Interviewer: The target is a bacterial protein containing a 3-keto-disaccharide hydrolase domain, with this sequence: MSKSNSVFLLVLFAFSMGLSSCGSQKSNAGKGFVALFNGENLDGWVGNKTSYRAEDGMIVIDPKGTGGGNLFTEKEYGDFALRFEFQLTPGANNGLGIHAPLEGDAAYVGKELQILDNTADKFADLQEYQYHGSVYGVIPAKRGFLKPVGEWNTQEVIVNHPHIKIILNGETIVDGDYLEASKNGTLDHKDHPGLQRSSGHIGFLGHGDVVRFKNISIKELTATK

The starting design is a 63-residue minibinder: PRLTGILTEEEKREKTEYLLRLLLKYKDYFTKEQVDKVYALIKAEKFTEAFVAFYSVKEKKEQ

Predicted complex (target, then binder):
């Protein structure tokens, strides 16, 4: 009688994930964050689906000797907090386009947050605004906070136009106003019409190298629809 | 940005077609001189510069 009740209670407690799941596990670590990548396929993304694929819960770019192309969210975003993890390969170059149109070099016609293996010898003599996390050509990122190549990095990007804050592995590497930073010209001395944009697509910018991304989520910060 | 790389002929055609559709869609934003500049950059296969020239006009008009 008590053993039967204990087994029944154990079965009920084993199924409590369905009955009392209120405190079990939140699938989203932050309030208002939604997944941009579903872990299974590239639904919700547009661009080069030959070089980019969904694999093992990751977005993987593997251009196999091509330039790789871009993969953008179908939806456009204004102000946001974006969270993602990325894994570099040796000498890898990619980029995070934000506020971008679907075509054109996102570094200029949108904004590009550099994704780069800073430790590669071929990158020893780049300009300060070309290293990982920089708002390309505009705001240099602090360096030294990437994990070793092959390890996973965690990055958050917080955009309240025209302010941007980037946190890499718990360290703030960019915190600035890209319009104020460029009021007398950009560091690369080029036209960046994309700095004026307050919305656009978010995406990965292929530059011929293998990079892996996972756990990609976003919280929109503007209340207006 | 791309630190190296050469566009294929297919990529050049796709960028050309896309830019020409943009110029047509937004023709009322542009002076003749501004259109001619973008077109000259397309013909010179300077696509980054062509997109920048296009969006410099468009974003200024939409401010």
């Amino acid at each position: 009688m008590s053993k039967s009740n204990s087994v029944f209670l154990l079965v009920l407690f084993a199924f409590s994930m369905g009955l009392s799941s209120c405190g079990s596990q939140k699938s989203n670590a932050g309030k208002g964050f939604v997944a941009l990548f579903n872990g299974e396929n590239l639904d919700g993304w547009v661009g080069n689906k030959t070089s980019y694929r969904a694999e093992d819960g990751m977005i993987v770019i593997d251009p196999k000797g091509t330039g790789g192309g871009n993969l953008f969210t179908e939806k456009e975003y204004g102000d946001f907090a974006l969270r993602f993890e990325f894994q570099l390969t040796p000498g890898a170059n990619n980029g995070l386009g934000i506020h971008a149109p679907l075509e054109g070099d996102a570094a200029y016609v949108g904004k590009e947050l550099q994704i780069l293996d800073n430790t590669a010898d071929k990158f020893a003599d780049l300009q300060e605004y070309q290293y990982h996390g920089s708002v390309y050509g505009v705001i240099p990122a602090k360096r030294g906070f990437l994990k070793p190549v092959g390890e996973w990095n965690t990055q958050e990007v917080i955009v309240n136009h025209p302010h941007i804050k980037i946190i890499l592995n718990g360290e703030t590497i960019v915190d600035g106003d890209y319009l104020e930073a460029s009021k007398n010209g950009t560091l690369d001395h080029k036209d960046h019409p994309g700095l004026q944009r307050s919305s656009g697509h978010i995406g990965f910018l292929g530059h011929g190298d293998v990079v892996r991304f996972k756990n990609i989520s976003i919280k929109e910060l503007t209340a207006t629809k | 940005p791309r630190l190296t790389g050469i566009l294929t002929e297919e990529e050049k055609r796709e960028k050309t077609e896309y830019l020409l559709r943009l110029l047509l869609k937004y023709k009322d934003y542009f002076t003749k001189e501004q259109v001619d500049k973008v077109y000259a950059l397309i013909k010179a296969e300077k696509f980054t510069e062509a997109f920048v020239a296009f969006y410099s006009v468009k974003e200024k008009k939409e401010q």

Where does it sit?

Designer: On a site made mostly of loops. The binder's opening loop reaches target Asn93 and His207, helix 1 meets target Glu103, and helix 3 runs past target Tyr108, Pro193 and Arg197. None of these binders has been made or tested, so structures and outcomes alike are computed.

Interviewer: Does the binder's Val52→Phe variant bind more tightly than the start?

Designer: No, it is predicted to bind far less tightly. Val52, on helix 3, nestles against target Tyr108, Asp191 and Pro193. With phenylalanine no reliable complex emerges, suggesting the ring is too large for that space.

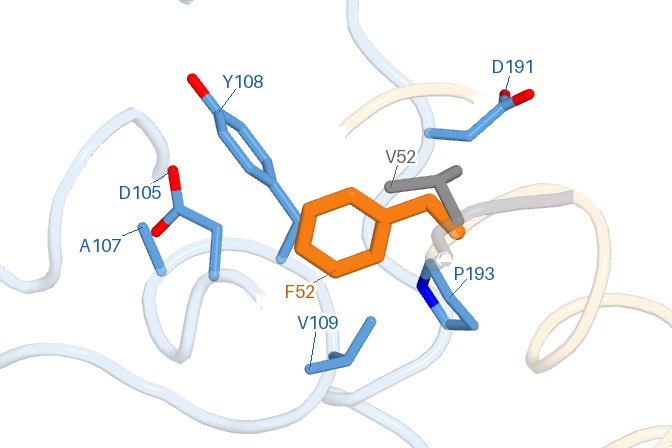
Val52→Phe overlaid on the earlier pose, with the old side chain gray, the new one orange, and target residues including Tyr108, Asp191 and Pro193 blue. Each close-up shows one of several predicted models, with close polar atoms joined by dashes; the text counts only contacts that most of the models share.

Interviewer: Does Tyr18→Asn damage the interface?

Designer: No, predicted binding benefits, and this becomes the working design. Both side chains rest against target Glu103 from helix 1, so the contacts don't explain the gain.

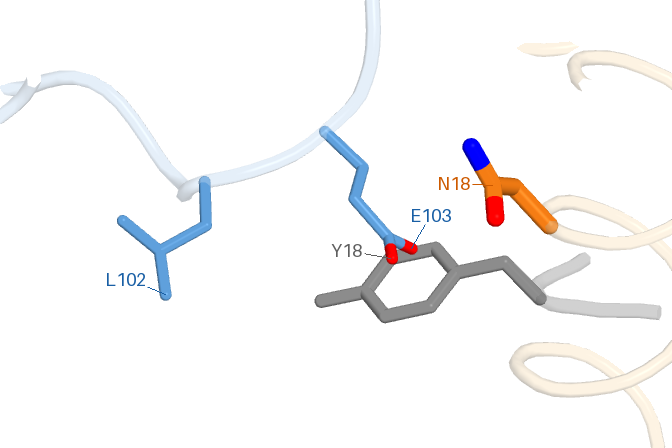
Tyr18→Asn beside target Leu102 and Glu103.

Interviewer: Is Thr48→Gly with Ser56→Glu a gain, a loss or neutral?

Designer: A large predicted loss. On helix 3, Thr48 leans on target Tyr108 and Ser56 grazes target Pro193; the variant has no dependable placement. Glycine may loosen the helix, or glutamate may repel target Asp191, but neither swap is isolated.

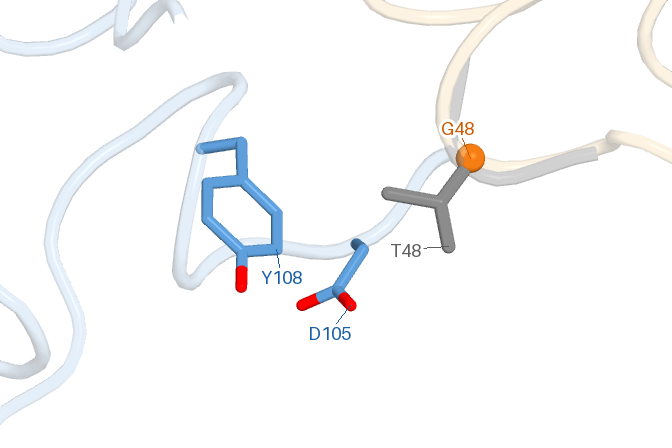
Thr48→Gly overlaid on the earlier pose, near target Asp105 and Tyr108.

Interviewer: Does Ser56→Val alone reduce binding?

Designer: Yes, modelled binding falls. Valine makes fuller contact with target Pro193, but binder Arg2 loses its backbone hydrogen bond to target His207, and binder Val52 leaves target Asp191. Those losses may outweigh the added packing.

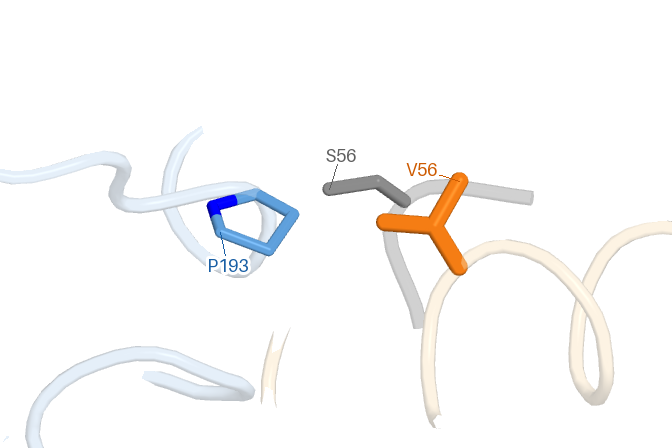
Ser56→Val beside target Pro193.

Interviewer: Does the variant with Asn18→Ser and Thr48→Ile bind more tightly than the working design?

Designer: No, about as tightly in the prediction, so neither swap stays. Serine hydrogen-bonds to target Glu103 and isoleucine keeps the contact with target Tyr108, while binder Val52 loses target Tyr108 and Asp191. Gains and losses across the interface may cancel.

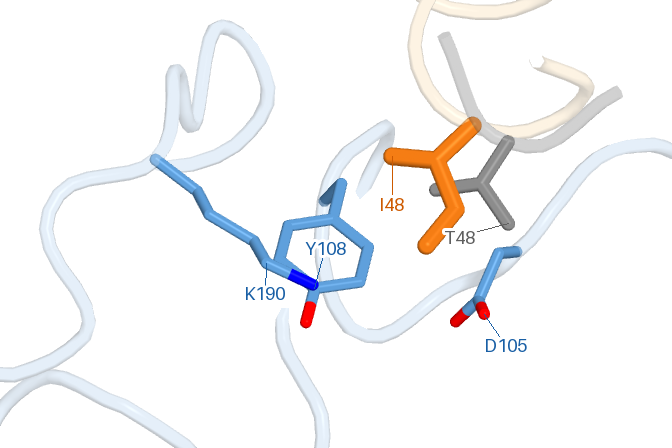
Thr48→Ile among target Asp105, Tyr108 and Lys190.

Interviewer: Can you tell me whether Leu3→Lys with Asn18→Arg harms the interface?

Designer: Binding is expected to hold, and the working design stands. Leu3, in the opening loop, lies against target Asn93, Leu116, Phe123 and Tyr136. Lysine only brushes target Gly206 and His207 as the binder shifts, while arginine keeps the contact with target Glu103. It's unclear why the lost packing costs so little.

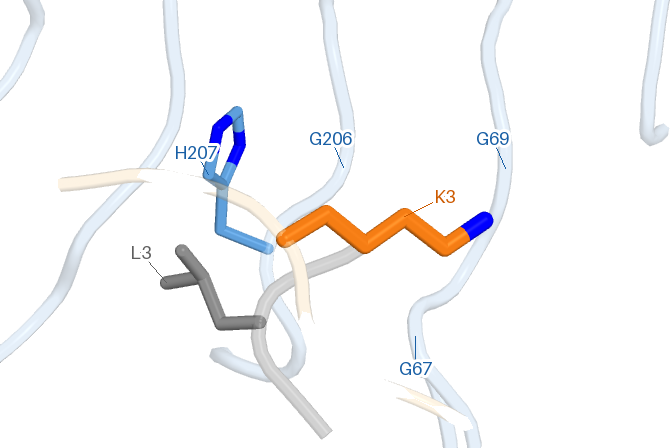
Leu3→Lys near target Gly206 and His207, with the old binder overlaid on the new pose.

Interviewer: How would you label Glu59→Trp: gain, loss or neutral?

Designer: A large computed loss. Glu59, on helix 3, forms a salt bridge with target Arg197. Tryptophan removes the charge and adds bulk, and either could explain why the binder finds no convincing position.

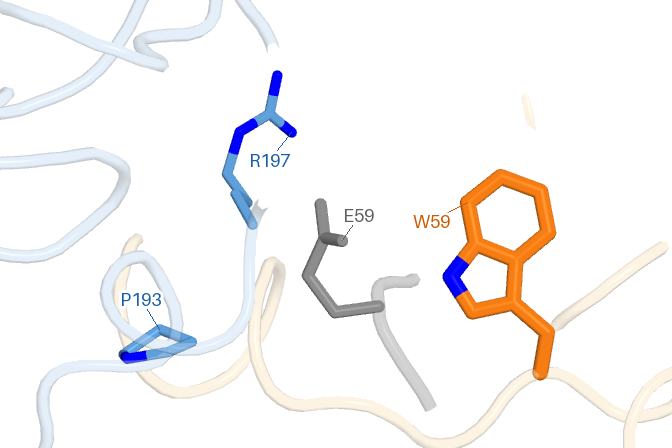
Glu59→Trp overlaid on the earlier pose, near target Pro193 and Arg197.

Interviewer: Does Val52→Leu reduce binding?

Designer: Yes, predicted binding drops sharply. Valine's fit against target Tyr108, Asp191 and Pro193 gives way to an uncertain complex. Leucine is also hydrophobic, but longer and differently branched, so shape seems to matter here.

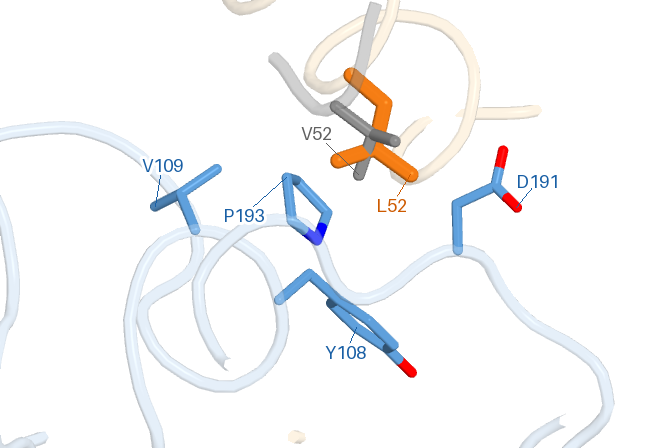
Val52→Leu among target Tyr108, Val109, Asp191 and Pro193.

Interviewer: Does the Glu11→Leu variant bind more tightly?

Designer: No, far less tightly, as modelled. Glu11, on helix 1, only skims target Gly67, yet with leucine the binder can't be placed reliably. So faint a contact doesn't account for that.

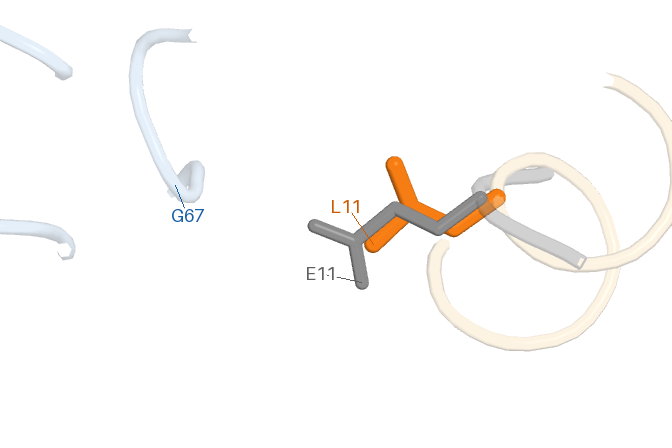
Glu11→Leu overlaid on the earlier pose, beside target Gly67.

Interviewer: Would Leu22→Tyr damage the interface?

Designer: Yes, binding is expected to suffer badly. Leu22, on helix 1, scarcely reaches target Glu103, and tyrosine leaves no trustworthy bound arrangement. Its larger ring may crowd the interface or the binder's own helices.

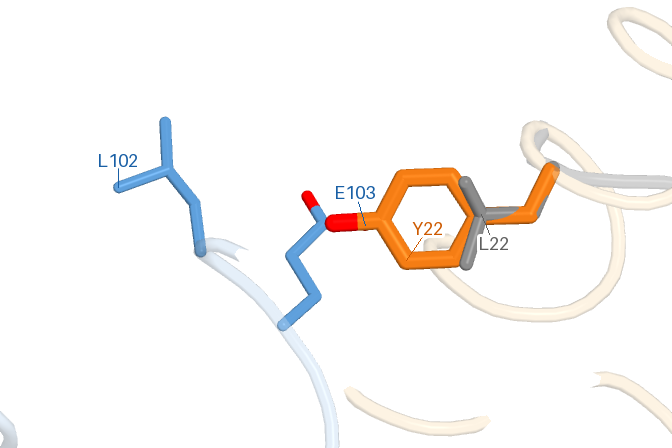
Leu22→Tyr overlaid on the earlier pose, near target Leu102 and Glu103.

Interviewer: Gain, loss or neutral for Leu3→Trp with Val52→Phe?

Designer: A heavy predicted loss. Both swaps enlarge side chains already nestled against the target, at its Phe123 and Pro193 respectively, and no clear docking results. Val52→Phe does that alone, so tryptophan's part is unknown.

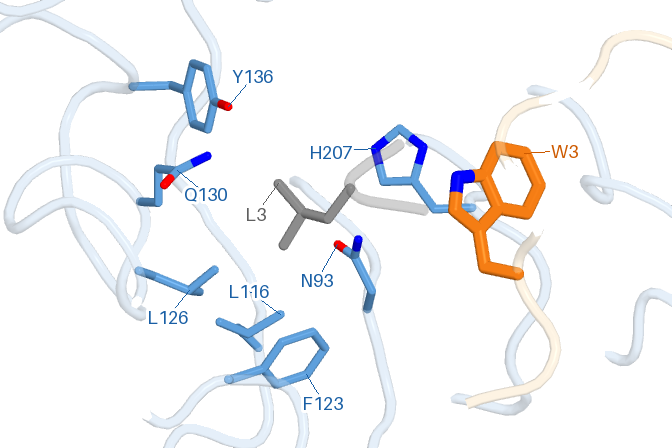
Leu3→Trp overlaid on the earlier pose, among target Asn93, Leu116, Phe123 and Tyr136.

Interviewer: Does Glu59→Asp reduce binding?

Designer: No, it greatly increases predicted binding and joins the working design. Aspartate, one carbon shorter, keeps the salt bridge to target Arg197 without packing against it. Binder Lys58 no longer sits near that arginine's like charge, and binder Thr48 gains a hydrogen bond to target Asp105. The shorter acid may seat helix 3 better, despite some contacts lost elsewhere.

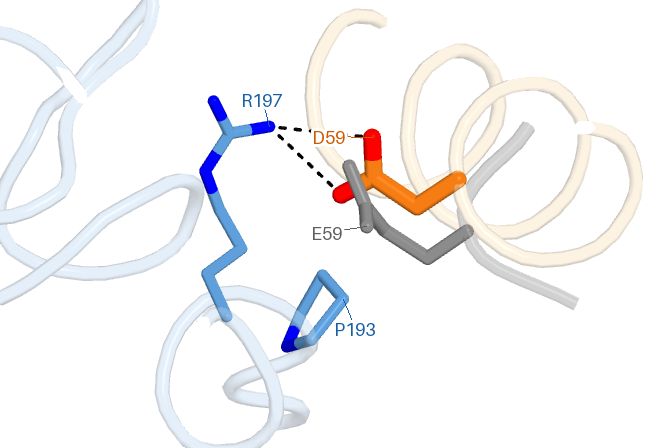
Glu59→Asp beside target Pro193 and Arg197.

Interviewer: Does Leu3→Thr with Glu11→His make binding tighter?

Designer: No, computed binding is far weaker. Threonine hydrogen-bonds to target Asn93 but gives up leucine's hydrophobic patch, including target Leu116, Phe123 and Leu126, where binder Pro1 moves in as the pose shifts. Histidine loses the hydrogen bond Glu11 now makes to target Gly67's backbone. Either swap could be responsible.

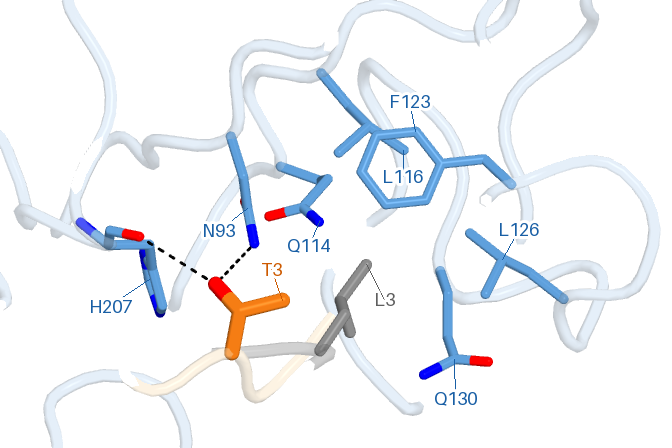
Leu3→Thr among target Asn93, Leu116, Phe123 and Leu126.

Interviewer: With Asp59 in the binder, does Val52→Phe hurt the interface?

Designer: Yes, predicted binding suffers severely. Valine now rests only on target Pro193, yet phenylalanine again yields no credible complex. There is apparently still no room for a ring.

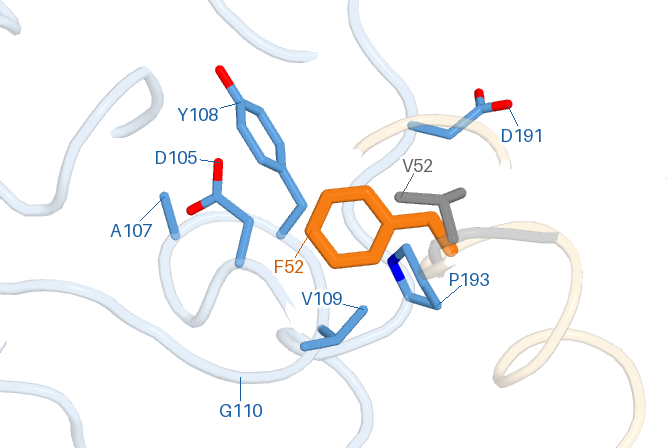
Val52→Phe overlaid on the earlier pose, among target Tyr108, Asp191 and Pro193.

Interviewer: Which label fits Thr48→Tyr?

Designer: Loss, and a large one in the prediction. Tyrosine still touches target Tyr108, reaches target Lys190 and hydrogen-bonds to target Asp191's backbone, but forfeits threonine's hydrogen bond to target Asp105. Binder Leu3 also loses target Leu116. The new contacts seem a poor substitute.

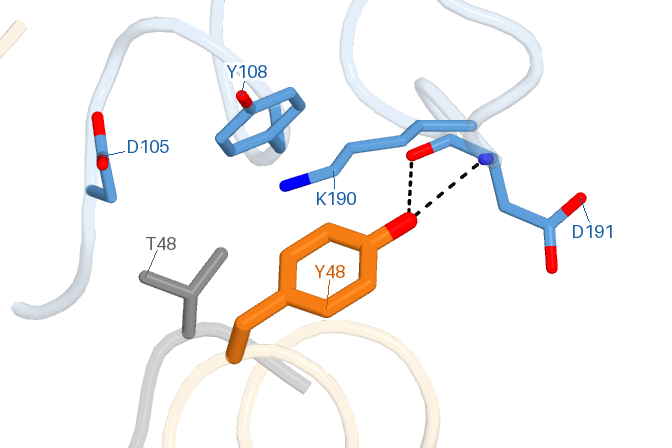
Thr48→Tyr among target Asp105, Tyr108, Lys190 and Asp191.

Interviewer: Does Arg21→Tyr reduce binding?

Designer: Yes, modelled binding falls steeply. Arg21, on helix 1, forms a salt bridge with target Glu103, whereas tyrosine makes no lasting target contact. Binder Thr48 also lets go of target Asp105, so the charge pair may steady the wider interface.

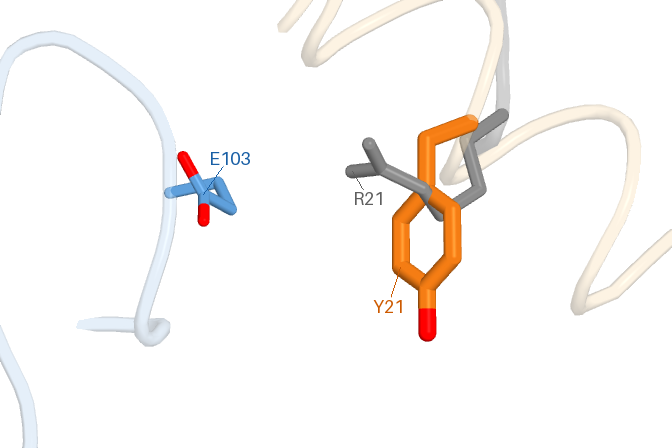
Arg21→Tyr beside target Glu103.

Interviewer: Does the Glu11→Asn variant bind more tightly than the working design?

Designer: No, it is expected to bind much less tightly. Glu11 hydrogen-bonds to target Gly67's backbone, and with asparagine the binder's position is unresolved. Since leucine also fares badly here, glutamate's reach or charge may be needed.

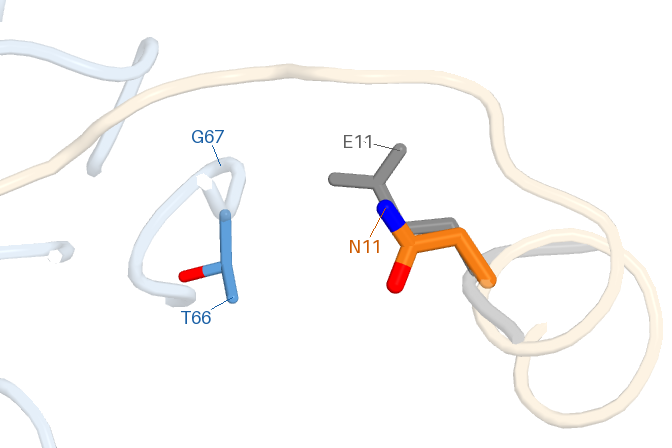
Glu11→Asn overlaid on the earlier pose, near target Thr66 and Gly67.

Interviewer: Does Arg2→Asn with Ser56→Lys damage the interface?

Designer: No, predicted binding benefits, and both swaps stay. Arg2 has only glancing contacts in the working design, while Asn2 makes a backbone hydrogen bond to target His207. Where Ser56 grazes target Pro193, lysine lies against it and forms a salt bridge with target Asp191, which binder Val52 touches again. Lysine's long, positively tipped chain plausibly suits that spot, but neither swap can take the credit alone.

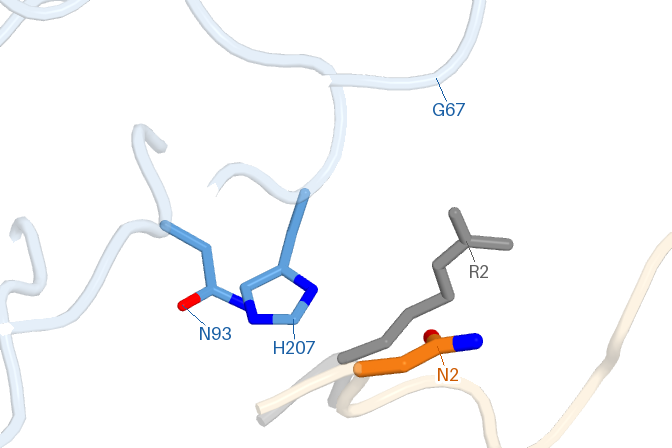
Arg2→Asn among target Gly67, Asn93 and His207.

Interviewer: Which design ranks highest overall?

Designer: The one carrying Arg2→Asn, Tyr18→Asn, Ser56→Lys and Glu59→Asp, predicted to bind far better than the start: PNLTGILTEEEKREKTENLLRLLLKYKDYFTKEQVDKVYALIKAEKFTEAFVAFYKVKDKKEQ

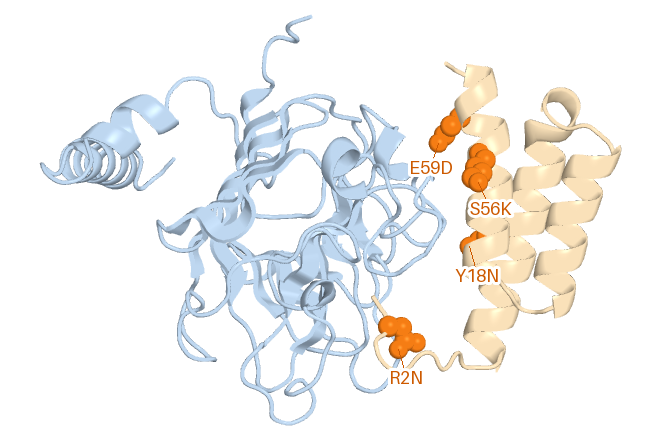
The whole final complex, with the target pale blue, the binder pale orange and side chains that differ from the start as orange spheres.

Interviewer: What does this target want from a binder?

Designer: The predictions favor complementary charges around closely fitted side chains. The binder's Arg21 pairs with target Glu103, its Lys56 with target Asp191, and its Asp59 with target Arg197, where the shorter acid is preferred.

On helix 3 they favor a small, polar Thr48 by target Asp105 and a compact Val52 against target Pro193. The binder's aromatic Phe51 and Tyr55 cover the target loop around Glu103, though no variant changes them. On helix 1 they favor glutamate at 11 and asparagine over tyrosine at 18. The opening loop supplies backbone hydrogen bonds from Pro1 and Asn2 and hydrophobic packing from Leu3, although lysine there is tolerated in one pairing.

They disfavor extra bulk at binder position 52, aromatic rings at 21, 22, 48 or 59, and replacing Glu11.